Scientist: A phenylalanine juts from a helix of our target, the acyl carrier protein AcpXL from Pseudomonadota, with acidic residues nearby. The binder is a nanobody, numbered sequentially along its chain.

Target: MSNSQIDEIMDIVAQKALLDRSRLKPEARLSDLNVSSLDMVEVVFALEDKFGITLPFNANTDGAGLATVGDVIALVEKQLSVQKAQG

Starting binder: QVQLVESGGGSVQAGGSLRLSCVASGDTSSIDLMGWFRQAPGKEREGVAALLLDNGRTYYADSVKGRFTVSLDNAKNTVYLQMNSLKPEDTALYYCAAFSVSLDSSGTFNFYYYWGQGTQVTVSA

This is the structural model for those sequences.
Amino acid sequence: MSNSQIDEIMDIVAQKALLDRSRLKPEARLSDLNVSSLDMVEVVFALEDKFGITLPFNANTDGAGLATVGDVIALVEKQLSVQKAQG
Amino acid sequence: QVQLVESGGGSVQAGGSLRLSCVASGDTSSIDLMGWFRQAPGKEREGVAALLLDNGRTYYADSVKGRFTVSLDNAKNTVYLQMNSLKPEDTALYYCAAFSVSLDSSGTFNFYYYWGQGTQVTVSA
Repeated sequence: MSNSQIDEIMDIVAQKALLDRSRLKPEARLSDLNVSSLDMVEVVFALEDKFGITLPFNANTDGAGLATVGDVIALVEKQLSVQKAQG
Repeated sequence: QVQLVESGGGSVQAGGSLRLSCVASGDTSSIDLMGWFRQAPGKEREGVAALLLDNGRTYYADSVKGRFTVSLDNAKNTVYLQMNSLKPEDTALYYCAAFSVSLDSSGTFNFYYYWGQGTQVTVSA
């Protein structure tokens, strides 16, 4: 995943959760940033639109969840890899 | 548990319209988003349209923008897909989906997906 793609992910998170971009470090916990469940829904769908992926369908396998900003980045990277391999 | 039941599929000639319905039942208070996906023969399932239940914000695939409209009747727990100006390439099995996010006590967001059985839409030239 390129640095520009990582920047795009962080921009979307900041925009949808109304956060200062400087607070978005991979180790930062989403709950500590006061990200709500509704914010996360909007983040997920904005990422799907931006990257042409289907995160809700493949975002979590049996309760795998997102706790940090880094987890969001990893989710997008995983889904881009999966969808590219399938065509 | 959430159950989703689609209806309204059928056959139509190109340029025609159909309206799909999806009724949600069960523990529906936790649903954050409802939407429509479709799968044509030999292709992967793709997102078509979605609606956030909290604020009514909508999302559309580029291929359907301006032709399809997703809407919600909160009183009936029903989401609709109005499909106008239908094309043969819209032929697919259309699935209703629901999506729920919860934040647990450990600070982890958990995602839950619910799918209907699908309703067939066939558009002939």

Colleague: That is the target's F45. All the structures and binding effects here come from computation, not measurement. Each step mutates the template, meaning the best design so far.

Scientist: True or false: D54G+Y113D would boost the binder's affinity.

Colleague: False; predicted affinity stays level. The binder's D54, in CDR2, gives up the target's L38, and position 113, in CDR3, lets go of the target's F57. These losses bring no clear net cost, and the template stays.

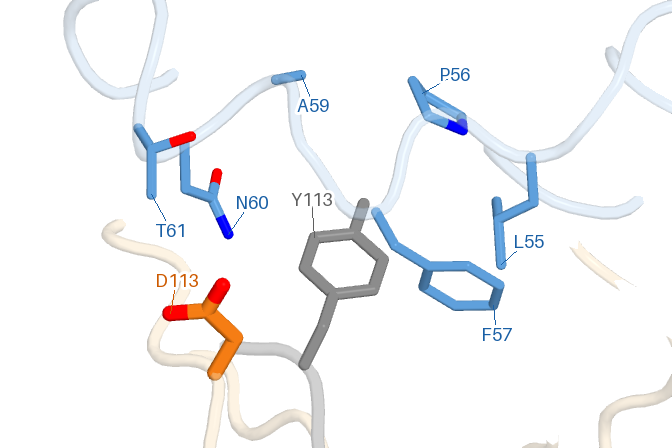
Y113D near target F57 and A59, with the old side chain gray, the new one orange and target residues blue. Here and below, any dashes link polar atoms that lie close in one sampled model; the text goes by what most predictions agree on, which may be fewer bonds.

Scientist: Is the Y113R variant a stronger or weaker binder than the template?

Colleague: Stronger, by prediction. Arginine rests against the target's F57, as tyrosine does, and adds a salt bridge to its E48. A long chain with a positive tip seems to suit this pairing of ring and acid. Y113R carries forward.

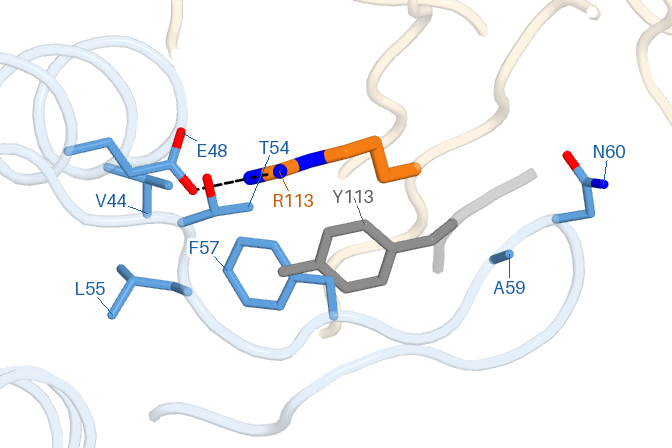
Y113R near target E48 and F57.

Scientist: Would Y59N make the binder better?

Colleague: Probably not; it looks unchanged in the model. Both side chains lie against the target's F45, so this CDR2 position apparently doesn't need a ring. The template keeps Y59.

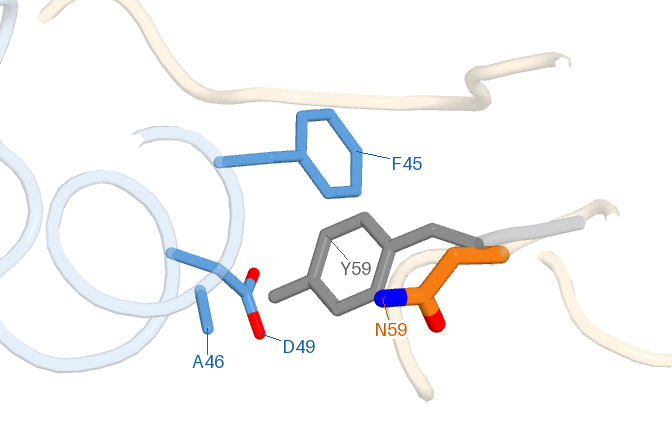
Y59N near target F45 and D49.

Scientist: True or false: F99L would raise affinity.

Colleague: True, predicted affinity goes up. In the template, this CDR3 phenylalanine has no lasting hold on the target, whereas leucine reaches its V41 and F57. The branched chain may fit that hydrophobic patch better than a flat ring. F99L stays in.

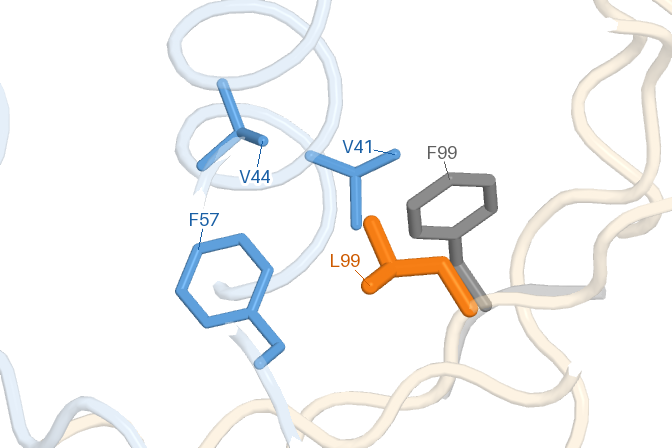
F99L near target V41, V44 and F57.

Scientist: Is F109V stronger or weaker?

Colleague: Much weaker, the prediction says. This CDR3 ring nestles among the target's L30, V35, S36, S37 and M40. Valine keeps L30, M40 and a backbone hydrogen bond to the target's L66, but loses the rest. It is probably too small for the space, so F109 remains.

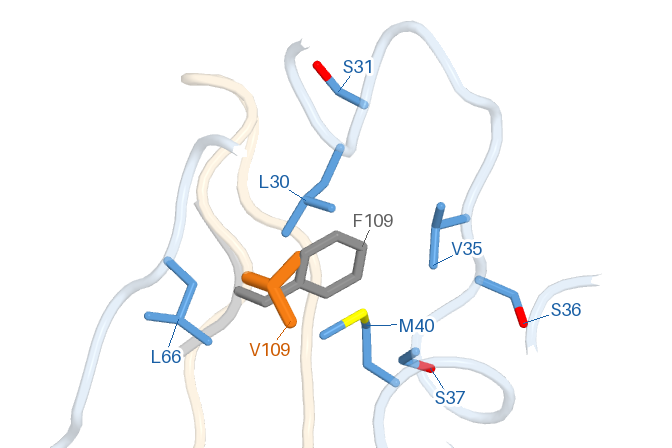
F109V near target L30, V35, S37 and M40.

Scientist: Would L52Y+F109L improve the binder?

Colleague: Probably not; it looks far worse in the model and is dropped. In CDR2, tyrosine meets the same target residues as leucine: L38, V41 and E42. At 109, leucine loses the same contacts as valine. That points to the missing ring, though L52Y may contribute.

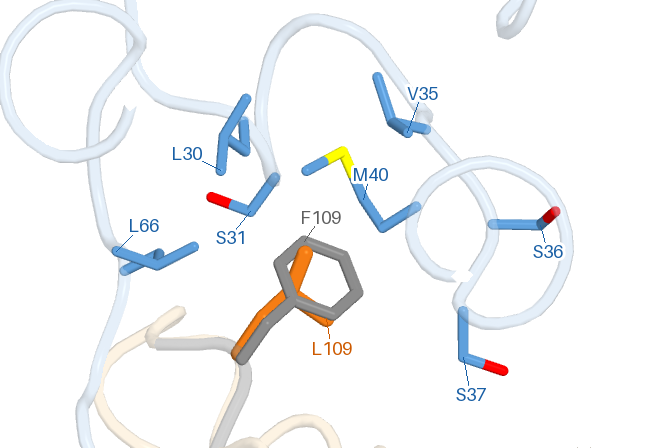
F109L near target L30, V35, S37 and M40.

Scientist: True or false: A50L+L103F would boost affinity.

Colleague: False; computed affinity goes down, and the template stands. L50, in CDR2, still meets the target's F45. F103, in CDR3, spreads from the target's S31 onto the patch that the binder's F109 uses. Meanwhile, the binder's L52 loses V41 and E42, and its L99 loses F57. Added bulk at either position may shift the fit.

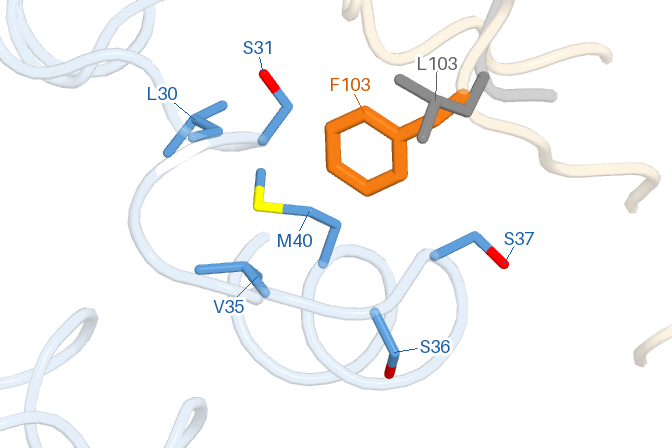
L103F near target L30, S31, V35 and M40.

Scientist: Is R57Y stronger or weaker than the template?

Colleague: Neither; it is predicted to be about on par, and R57 stays. This CDR2 arginine forms a salt bridge with the target's E42 but sits near its like-charged K16. Tyrosine makes no stable contact, so losing attraction and repulsion together may even out.

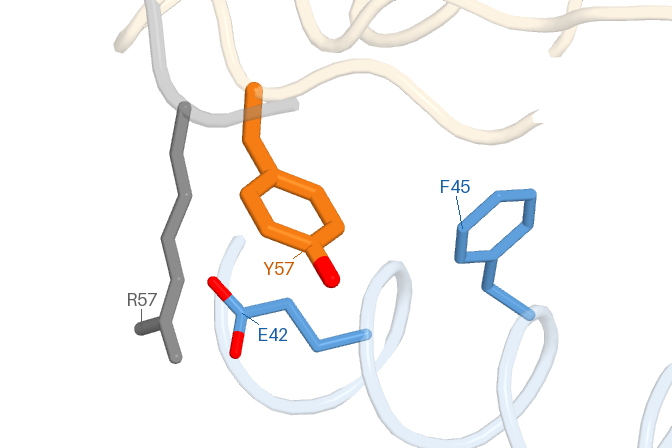
R57Y near target E42 and F45.

Scientist: Would S102T+Y112K make the binder better?

Colleague: Probably, yes, by the prediction, and both CDR3 mutations carry forward. T102 grazes the target's S37, where serine has no regular contact, and K112 leans on its A59 as tyrosine does. These contacts do little to explain the gain, and neither mutation can be credited alone.

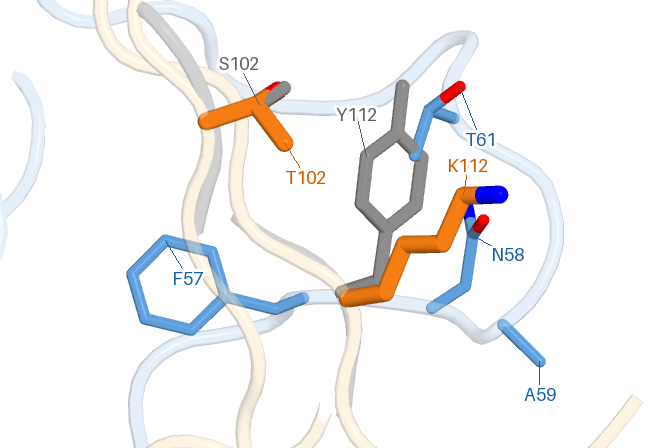
Y112K+S102T, with target F57, N58 and A59.

Scientist: True or false: K112G would raise affinity.

Colleague: False; modelled affinity falls. Lysine's hydrocarbon stem lies against the target's A59, while glycine only brushes F57 and A59. Losing that packing, or loosening the loop, could be the cost. K112 remains.

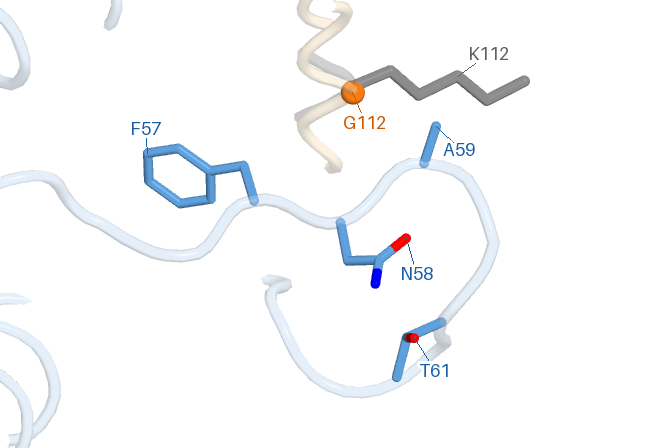
K112G near target F57 and A59.

Scientist: Is L33A+N110K stronger or weaker?

Colleague: Stronger, as computed, and it becomes the template. In CDR1, position 33 switches from the target's V41 to F45, while the binder's L99 and F111 gain contact with V41. Alanine may make room for them. In CDR3, K110 skims the target's G65 just as asparagine does, but its share of the gain can't be separated.

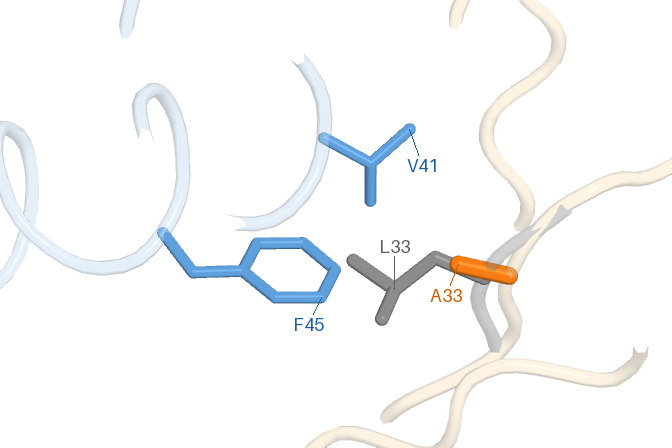
L33A near target V41 and F45.

Scientist: Would A50D+F111Y improve the binder?

Colleague: Probably not; the prediction is far worse, so both are discarded. Aspartate puts a charge against the target's F45 ring, where alanine is nonpolar. In CDR3, Y111 keeps the target's F57 and L66 but trades M40, V41 and V44 for P56. Either polar group could be unwelcome on such a greasy surface.

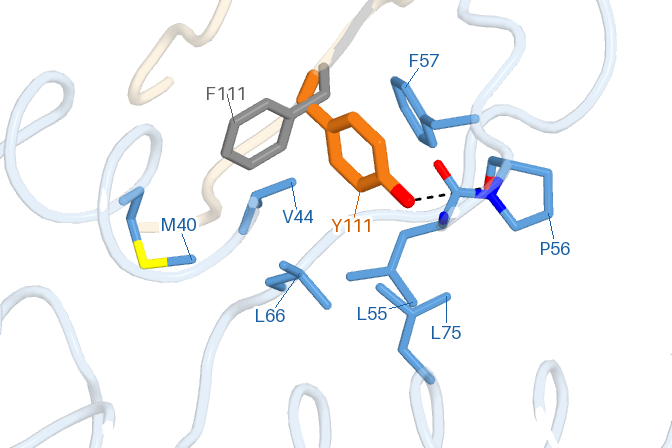
F111Y near target M40, V44, F57 and L66.

Scientist: True or false: R113Y would boost affinity.

Colleague: False; predicted affinity drops sharply. Tyrosine keeps the target's F57 but loses the salt bridge to E48, and the binder's neighboring F111, Y114 and W115 shed contacts too. Arginine seems to steady this stretch, and it stays.

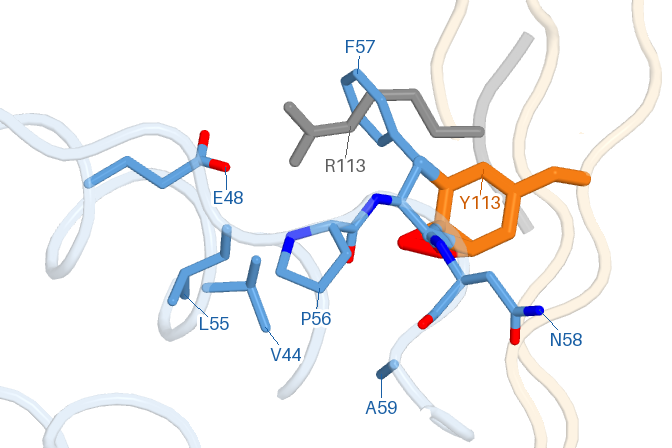
R113Y near target E48 and F57.

Scientist: Is V101T+G107Y stronger or weaker?

Colleague: Weaker in the model, and set aside. Both lie in CDR3. Threonine keeps the target's S37 but loses V41, perhaps because a hydroxyl replaces a methyl. Y107 settles on the target's S31, where glycine lightly touches R29, S31, L66 and A67. Either could be responsible.

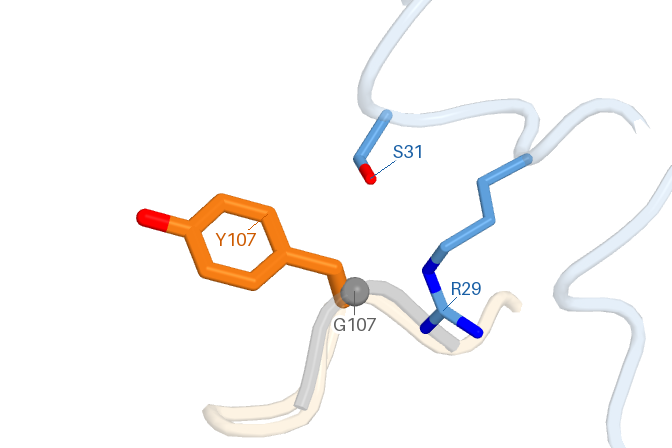
G107Y near target R29 and S31.

Scientist: Would G107N make the binder better?

Colleague: Probably not; it looks unchanged in the prediction, so glycine stays. Asparagine also settles on the target's S31. A side chain is thus tolerated here, which suggests the previous loss comes from tyrosine's bulk or from V101T.

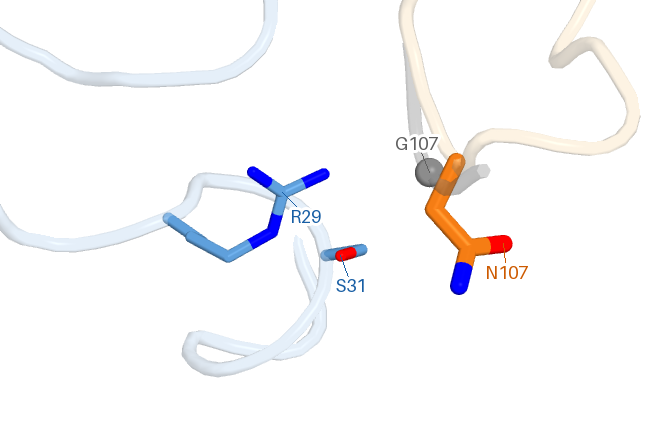
G107N near target R29 and S31.

Scientist: True or false: R113M would raise affinity.

Colleague: False; computed affinity goes down. Methionine is long but uncharged, and it leaves the target's E48 and F57 for N58. Length alone apparently can't replace the positive tip, so R113 remains.

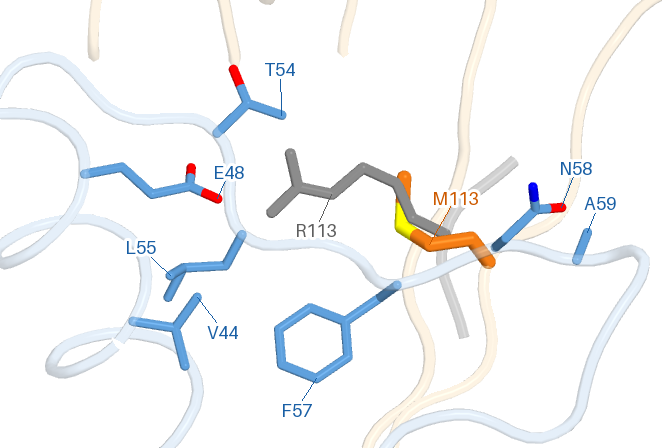
R113M near target E48, F57 and N58.

Scientist: Is A33P+V101L stronger or weaker?

Colleague: Far weaker, by prediction, and not kept. Proline shifts position 33 from the target's F45 to V41, and L101 adds M40 to valine's contacts with S37 and V41. The binder's L99 and F111 both lose V41, and F111 also loses M40. Either newcomer may crowd them out, and proline also constrains the backbone.

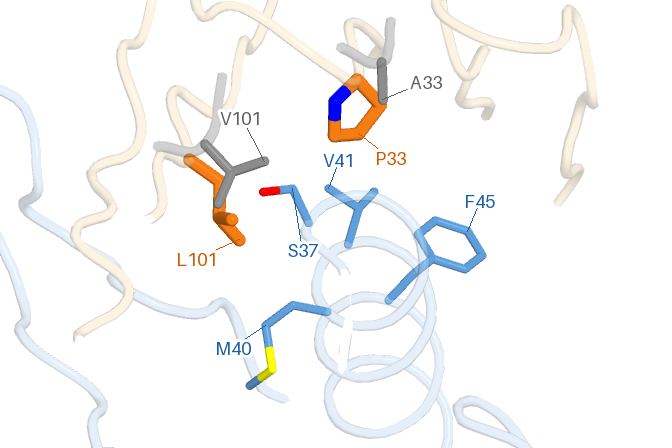
V101L+A33P near target S37, M40, V41 and F45.

Scientist: Which design comes out best?

Colleague: The one carrying L33A+F99L+S102T+N110K+Y112K+Y113R. It is predicted to bind far better than the start, with a confidently modelled interface.

Final binder: QVQLVESGGGSVQAGGSLRLSCVASGDTSSIDAMGWFRQAPGKEREGVAALLLDNGRTYYADSVKGRFTVSLDNAKNTVYLQMNSLKPEDTALYYCAALSVTLDSSGTFKFKRYWGQGTQVTVSA

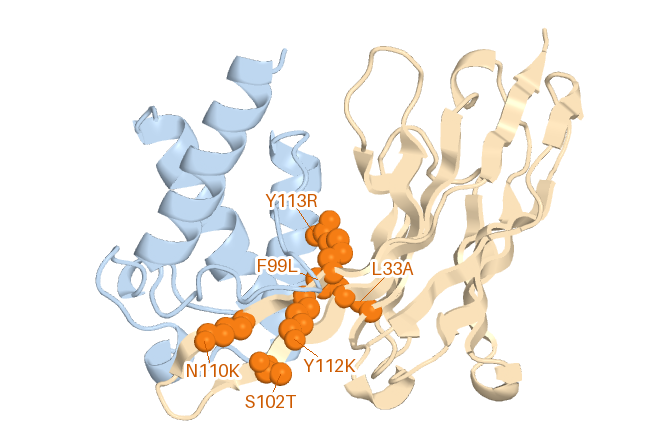
The final complex, with the target pale blue, the binder pale orange and side chains that differ from the start as orange spheres.

Scientist: So what does this target want from a binder?

Colleague: The predictions favor a hydrophobic CDR3 with one well-placed charge. The binder's F109 fills the space by the target's L30 and M40, while L99, V101 and F111 gather around its V41. R113 pairs with the target's E48 and rests on F57, and position 112 does better with a side chain against A59. Small alanines at binder positions 33 and 50 face the target's F45, alongside L52. Binder positions 57, 59 and 107 tolerate the single swaps tried.

The clearest things to avoid are shrinking F109 and removing the charge at 113. Extra bulk or polarity at 50 and 101, a hydroxyl at 111 and proline at 33 also look unfavorable, though that evidence comes only from paired mutations.